Scientist: The target is a VapC family toxin from a type II toxin-antitoxin system of Methanobrevibacter woesei.

Target sequence: MIFLDSSYLIALMLKQDRNYKKASDLKTTIFNERIIINNTVLSEVLNSFNKYNSPNLEHNVNNMFKFDIDYLTEQDYKKALTYYRYYNTAINFSDCTILVTMNKYNTDKIVSFDSDFNKIKGIINISF

Starting minibinder, 64 residues: QTERERLRERLLILAQLSKAGGDEEMDEEDEEKIEDEVDRFLDMYEAAQAMKKSKKGKGNGKKN

Computed backbone of the complex, before any changes:
């Protein structure tokens, strides 16, 4: 199982992103494993759509909902706060919710262009 | 659901997101092209897996 971070999905959807080609090439690396995102990643990707005037907004939104999505509970946010305090706020709260989802689904694999995940013990960032 | 169907669903989601990154409006023809590309990739992927199985059997059975 692999968690997909918003930085990967945004790069995949934006031809001018410096990681567009790498994101596109990774599709055939990750397709043979189960994929999970959470509602933090969903919201970040949907929010990125204001950066460009794409005629394909409805298509993109519909495709985002085809993923398996962990919808975080209040208890999950309390766990994310524990991570946030542990890392002394050096990892932003949104990324702490990703750690909660990854722990919930027993996965140590992420695809992210954010190098901060490379610094977390026990996390394998496939994009690096 | 079959293994191929699971692989197809995941790869198709990613391929459709990647195509939508263009500045042109997508239509049914564009979506069909994406599906055909995914299905061709999966045909090649399955053929490669089948060749591994056949090659493994041949390698065991013949050296002489």
């Amino acid at each position: 199982m692999i968690f997909l971070d918003s930085s990967y999905l945004i790069a995949l959807m934006l031809k001018q992103d410096r990681n567009y080609k790498k994101a596109s090439d990774l599709k055939t690396t990750i397709f043979n494993e189960r994929i999970i995102i959470n509602n933090t990643v969903l919201s970040e990707v949907l929010n990125s759509f204001n950066k460009y005037n794409s005629p394909n907004l409805e298509h993109n939104v519909n495709n985002m909902f085809k993923f398996d999505i962990d919808y975080l509970t209040e208890q999950d946010y309390k766990k994310a706060l524990t991570y946030y305090r542990y890392y002394n706020t050096a990892i932003n709260f949104s990324d702490c919710t990703i750690l909660v989802t990854m722990n919930k689904y027993n996965t140590d694999k992420i695809v992210s262009f954010d190098s901060d995940f490379n610094k977390i013990k026990g996390i394998i960032n496939i994009s690096f | 659901q079959t293994e191929r169907e699971r692989l197809r669903e995941r790869l198709l989601i990613l391929a459709q997101l990647s195509k939508a990154g263009g500045d042109e409006e997508m239509d049914e023809e564009d979506e069909e092209k994406i599906e055909d590309e995914v299905d061709r990739f999966l045909d090649m992927y399955e053929a490669a897996q089948a060749m591994k199985k056949s090659k493994k059997g041949k390698g065991n059975g013949k050296k002489n």

How does the binder sit?

Colleague: Every structure and effect on binding here comes from computation, with no experiment behind it. The binder's first helix lays L7, L11, I13, L14 and L17 against a target surface that includes L12, M13, I30, F31, M64 and F67. The following loop runs past the target's P55, N56 and H59, and the second helix rests F41, L42 and Y45 on the target's F31.

Scientist: The binder's L17 packs against the target's M13, N63, M64 and F67, and E24 makes a backbone hydrogen bond to the target's N56. Any binding penalty from L17R/E24M?

Colleague: Yes, a large predicted penalty, and the variant has no reliable pose. Putting arginine's charge among mostly nonpolar neighbours is a plausible cause, though the two changes can't be separated.

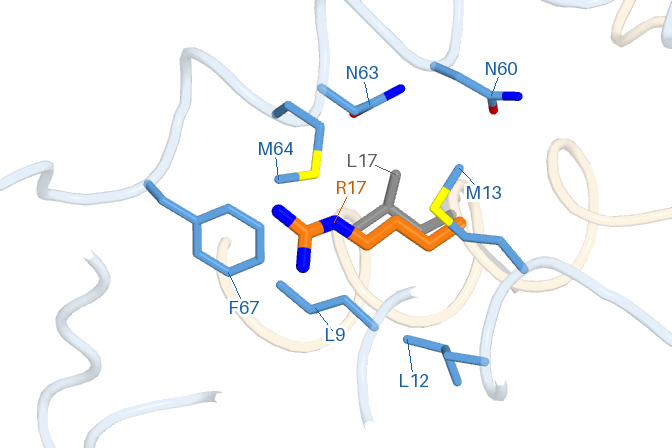
L17R, laid onto the earlier pose near the target's M13, M64 and F67, with the old side chain gray, the new one orange and target residues blue. The close-ups each come from a single predicted structure, whose polar contacts are dashed; the text counts only contacts that most of the models share.

Scientist: L17F/Y45F alters that same leucine, plus a tyrosine resting on the target's F31. Is the variant predicted to bind less well than the current lead?

Colleague: Yes, weaker binding is predicted. F17 keeps leucine's contacts and adds the target's L12, and F45 still meets F31, but the binder's L11 loses the target's K27. The ring at 17 may crowd the site, although either change could be responsible.

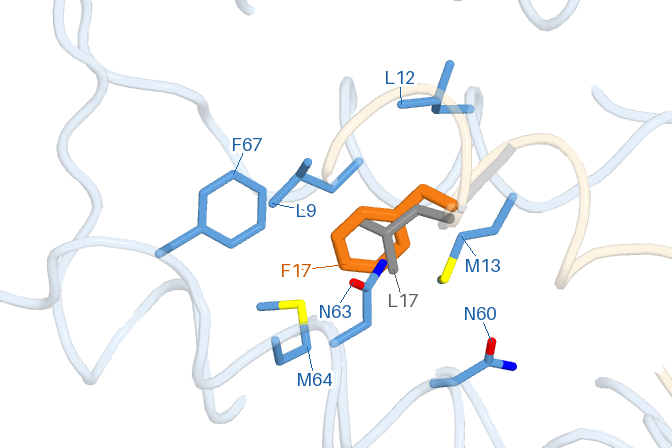
L17F beside the target's L12, M13, M64 and F67.

Scientist: The binder's L42 also leans on the target's F31. Does L42V favour binding or disfavour it?

Colleague: Neither, by the predictions. The shorter valine only grazes F31, so this contact appears to contribute little. The starting design remains the lead.

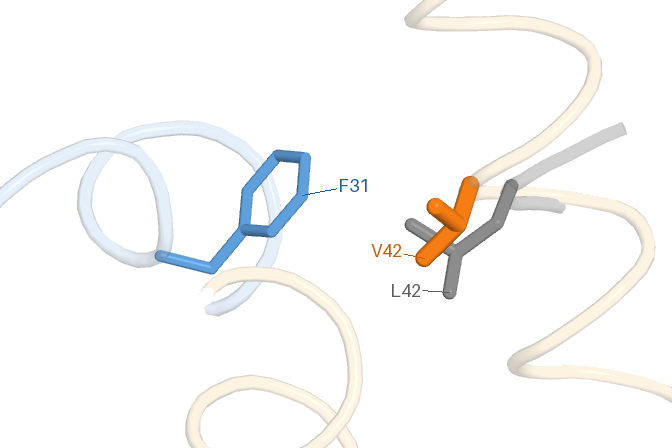
L42V next to the target's F31.

Scientist: In the binder's loop, E25 lies against the target's P55. Is E25Y expected to bind more strongly or more weakly?

Colleague: Neither; about equally. Tyrosine also packs on P55. Aromatic rings often stack well on proline, but that brings no evident gain here.

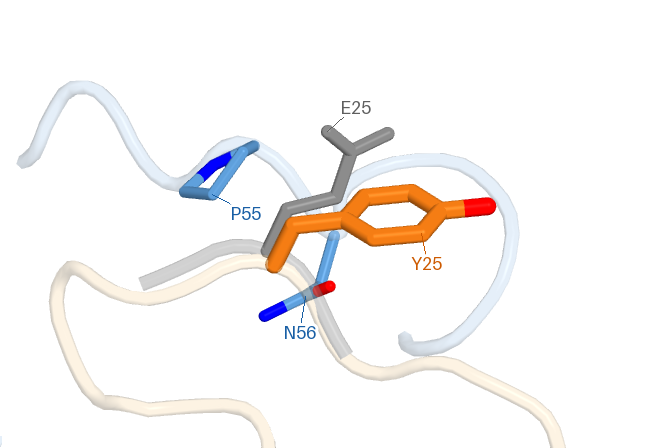
E25Y near the target's P55 and N56.

Scientist: L17K/E31Q changes the leucine facing the target's M13, M64 and F67, and a glutamate that just brushes its H59. Any penalty?

Colleague: Yes, a severe one is predicted, with no dependable pose. As with arginine, burying a charge at 17 is the likely trouble, but again a second change comes with it.

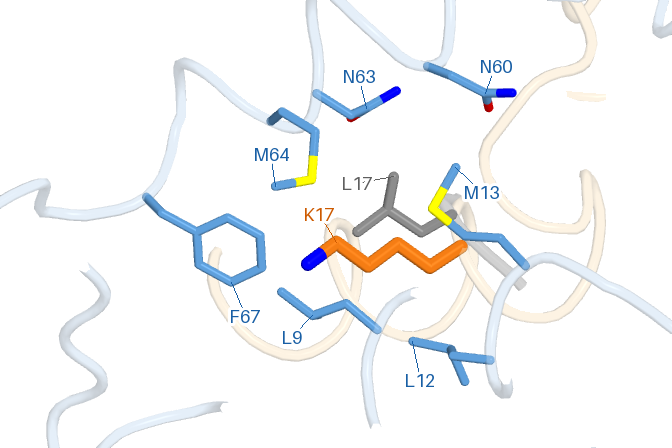
L17K, laid onto the earlier pose, among the target's M13, N63, M64 and F67.

Scientist: The binder's L14 sits against the target's L12, K27, I30 and F67. M26 packs on the target's N56 and H59, with a backbone hydrogen bond to N56. Would one expect L14E/M26I to bind less well than the lead?

Colleague: Yes, far weaker binding is predicted, and no credible pose emerges. Glutamate probably pays heavily for shedding water in that greasy site, even with K27 nearby. M26I may contribute too.

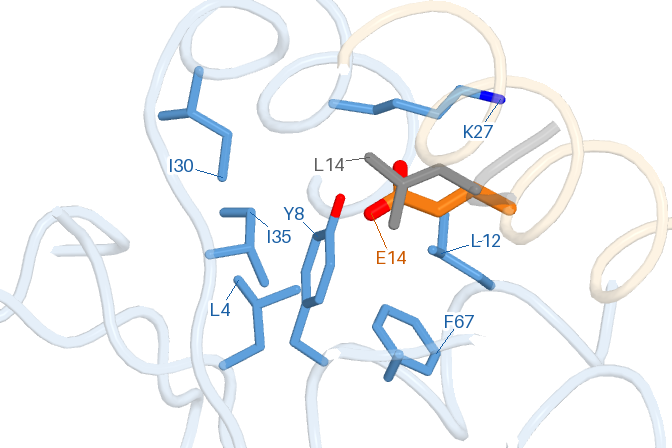
L14E amid the target's L12, K27, I30 and F67.

Scientist: L14Q alone puts an uncharged amide in place of that leucine. Does it favour binding or disfavour it?

Colleague: It strongly disfavours predicted binding, and the pose is again uncertain. With just one change, the loss belongs to position 14. Polarity without any charge seems enough to spoil the site.

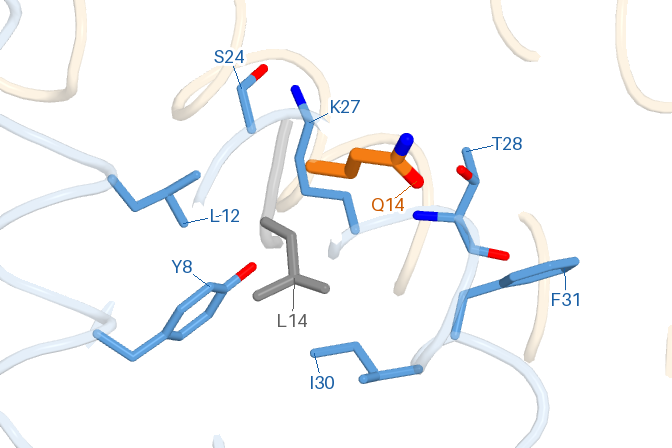
L14Q, laid onto the earlier pose, near the target's L12, K27 and I30.

Scientist: And L14F, which offers the target's L12, K27, I30 and F67 a larger hydrophobe: stronger or weaker?

Colleague: Weaker, as modelled. The ring keeps those contacts and reaches the target's L4 and I35, but the binder's R10 loses the target's R34, and L11 loses K27. The extra bulk may nudge the helix out of place, so touching more residues needn't mean fitting better.

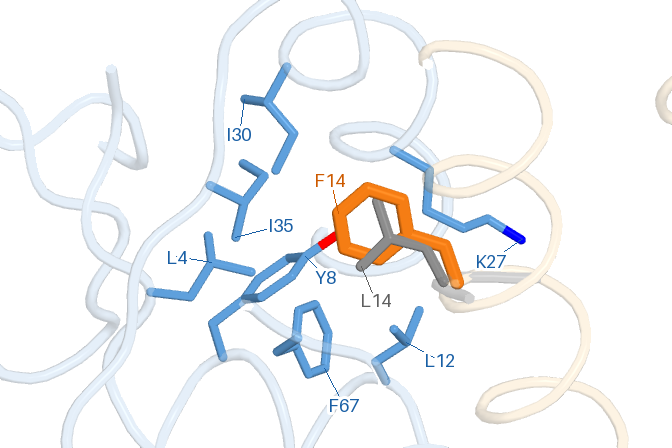
L14F among the target's L4, L12, I30, I35 and F67.

Scientist: The binder's D23, in the loop, hardly reaches the target's P55. Does D23I carry a penalty?

Colleague: None is predicted, and no bonus either. Isoleucine stays just as peripheral. Elsewhere the binder gains contacts with the target's N56, H59 and N60, while E25 loses P55, to no net effect.

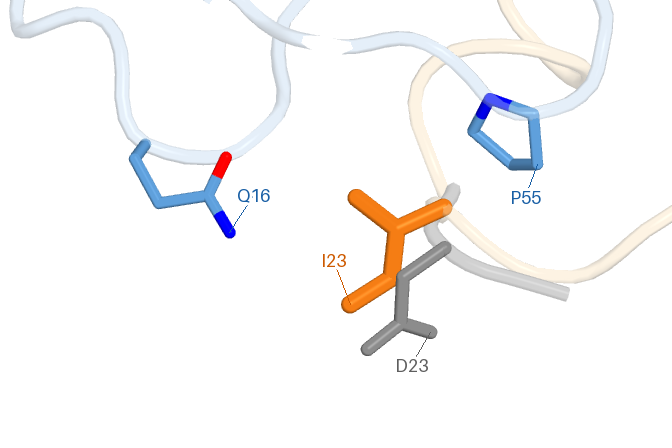
D23I near the target's Q16 and P55.

Scientist: L14F/E24D pairs the same leucine replacement with a shorter acid where the binder's backbone bonds to the target's N56. Is it expected to bind less well than the lead?

Colleague: Yes, poorer binding is expected. D24 keeps the backbone bond, and the binder's A20 gains one to the target's S54. But F14 again reaches the target's L4 and I35 while L11 loses K27. The result resembles L14F alone, so E24D offers no apparent rescue.

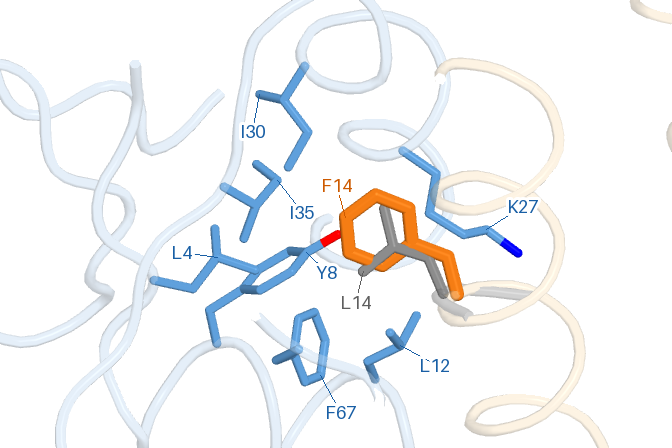
L14F within reach of the target's L4, K27, I35 and F67.

Scientist: The binder's G22 skims the target's K15, S54, P55 and N56, while M26 lies on N56 and H59. Does G22E/M26L help or hinder binding?

Colleague: Neither, the predictions suggest. E22 forms a salt bridge with K15 and a backbone hydrogen bond to S54. L26 holds N56 but loses H59. The binder's S18 also gains a hydrogen bond to the target's K27. Gains and losses may cancel, or an exposed salt bridge may be worth little. Nothing is carried forward.

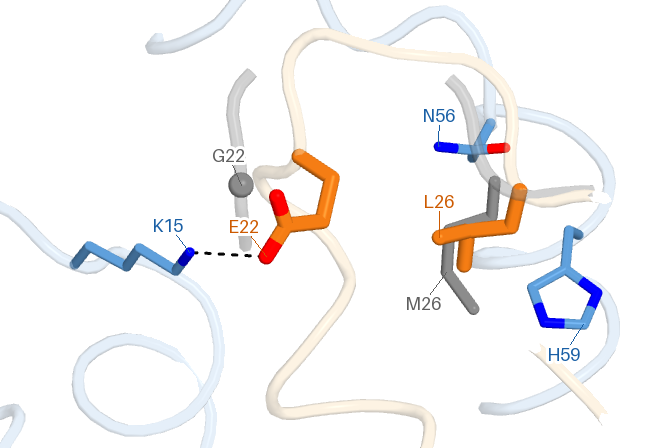
G22E/M26L with the target's K15, N56 and H59.

Scientist: L14K puts lysine where leucine meets the target's L12, K27, I30 and F67. Is its predicted binding stronger or weaker?

Colleague: Much weaker in the prediction, with no trustworthy pose. The charge would face nonpolar residues and the like-charged K27. Together with glutamate and glutamine, this suggests position 14 needs a hydrocarbon side chain.

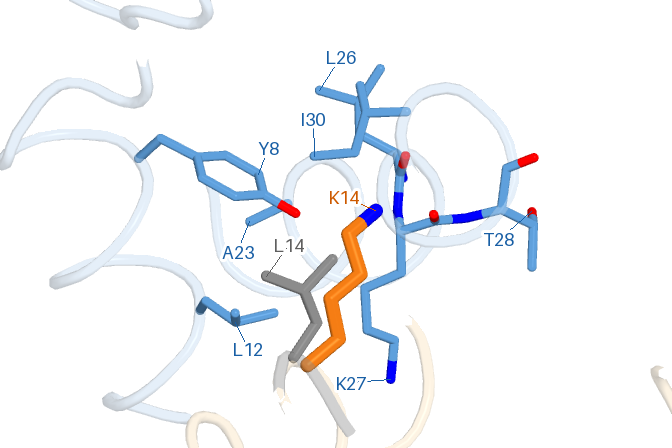
L14K, laid onto the earlier pose, beside the target's L12, K27 and I30.

Scientist: One helical turn along, the binder's S18 touches the target's L12. Any penalty from S18D?

Colleague: None; it's a predicted bonus. Aspartate keeps L12, packs against the target's Y20, hydrogen bonds to Y20 and S24, and forms a salt bridge with K27. At this rim of the hydrophobic patch, a carboxylate finds several polar partners, which probably repays the cost of shedding water. The binder also gains contacts from A20 to the target's N56 and from E31 to its H59. S18D becomes the current lead.

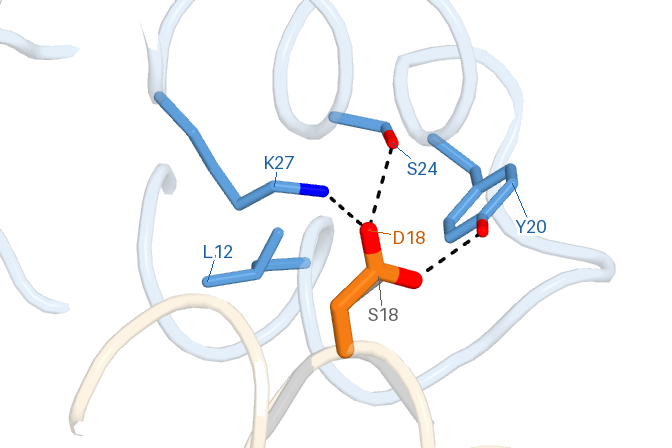
S18D with the target's L12, Y20, S24 and K27.

Scientist: On this new lead, E25 still rests on the target's P55. Would one expect E25Y to bind less well?

Colleague: No, comparable binding is expected. This time tyrosine only brushes P55 and N56. On both backgrounds, position 25 seems indifferent to the swap.

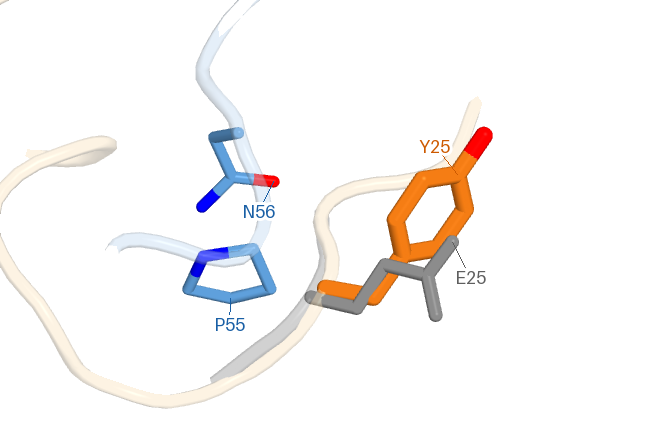
E25Y alongside the target's P55 and N56.

Scientist: The binder's R10 hydrogen bonds to the backbone of the target's F31 and E33, and packs on E33, R34 and I35. Does R10M favour binding or disfavour it?

Colleague: Neither, as computed. Methionine gives up those hydrogen bonds and packs on the target's F31, I35 and F67, so nonpolar contact may make up for them. Elsewhere, the binder's Y45 gains a hydrogen bond to the target's N32, R6 comes close to the like-charged R34, and some contacts with K27 and H59 go. The lead keeps R10.

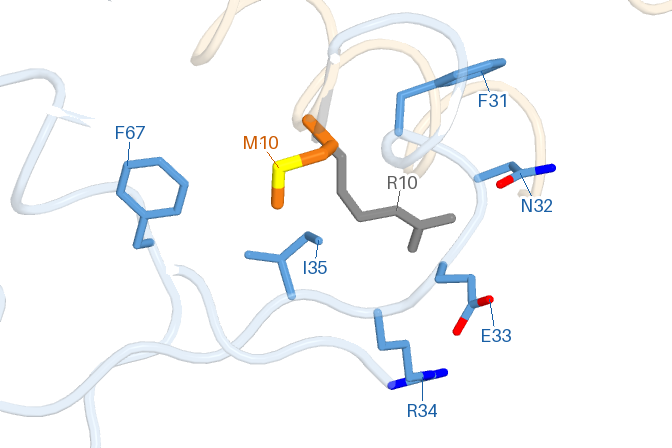
R10M near the target's F31, E33, R34, I35 and F67.

Scientist: In the current lead, Q16 packs on the target's H59, and A20 on its N56, each with a backbone hydrogen bond to that partner. Is Q16N/A20G stronger or weaker?

Colleague: Stronger, by prediction. N16 keeps both contacts with H59. G20 makes backbone hydrogen bonds to the target's S54, N56 and N60, and G22 adds one to S54, although E31 loses H59. Dropping alanine's methyl may let the end of the helix settle closer, but neither change is tested alone. Both join S18D in the current lead.

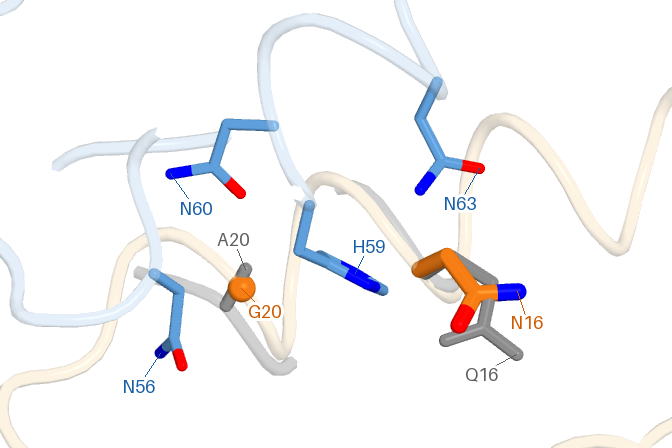
Q16N/A20G facing the target's N56, H59, N60 and N63.

Scientist: L17 still fills the space by the target's M13, N63, M64 and F67. Any penalty from L17F on its own?

Colleague: Yes, a large predicted one. The ring adds the target's L9 and L12, and the binder's I13 gains a backbone hydrogen bond to N63, so the contacts alone don't explain the loss. Crowding is a reasonable guess, and would also fit the weaker prediction for L17F/Y45F.

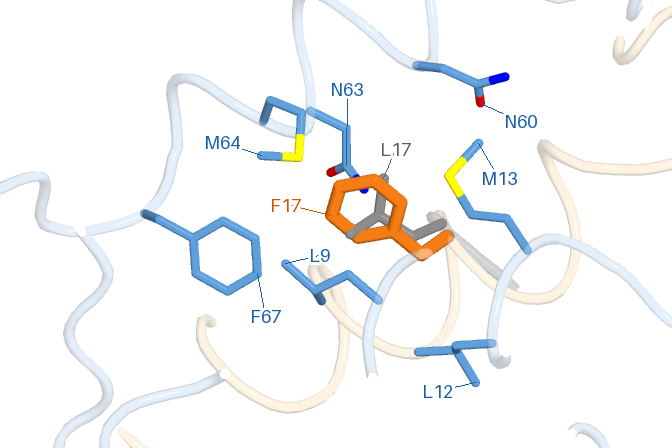
L17F among the target's L9, L12, M13, M64 and F67.

Scientist: The binder's N16 packs on the target's H59 and has a backbone hydrogen bond to it. Is the N16S variant predicted to bind less well than the lead?

Colleague: No, similar binding is predicted. Serine keeps the backbone bond but loses the packing, and G22 loses its bond to the target's S54. Asparagine's side chain therefore seems dispensable, though the lead retains it.

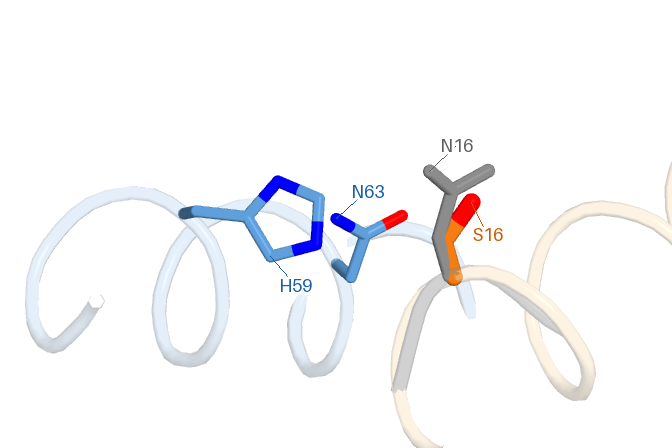
N16S near the target's H59 and N63.

Scientist: Which design comes out best overall?

Colleague: The one carrying Q16N/S18D/A20G, which has a confidently modelled interface and is predicted to bind far better than the start.

Final sequence: QTERERLRERLLILANLDKGGGDEEMDEEDEEKIEDEVDRFLDMYEAAQAMKKSKKGKGNGKKN

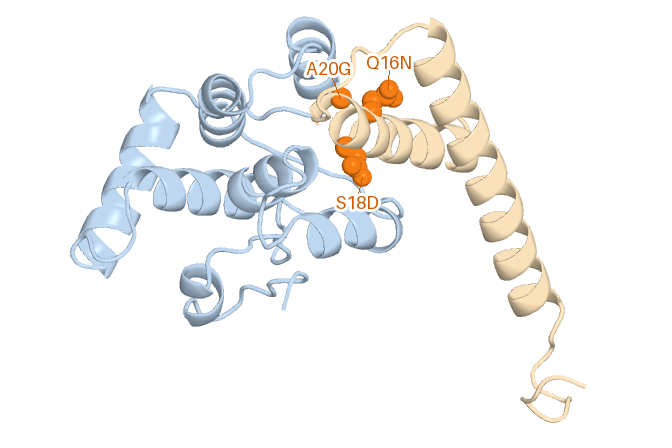
The final complex, with the target pale blue, the binder pale orange and the side chains that differ from the start as orange spheres.

Scientist: So what does this target want from a binder?

Colleague: The predictions favor leucine at binder positions 14 and 17, filling the hydrophobic surface around the target's L12, M13, I30, M64 and F67. At the rim, they favor aspartate at 18, paired with the target's Y20, S24 and K27. They also favor glycine at 20, introduced together with asparagine at 16, where the binder's backbone bonds to the target's S54, N56 and N60. Serine serves about as well at 16.

Several binder residues cover the target's F31, but of these only position 42 is changed alone, and it accepts valine. Position 10 takes arginine or methionine, and the changes at loop positions 23 and 25 make little difference. What the predictions disfavor is a polar or charged side chain at 14, probably a positive charge at 17, and phenylalanine at either, even though its ring touches more of the target.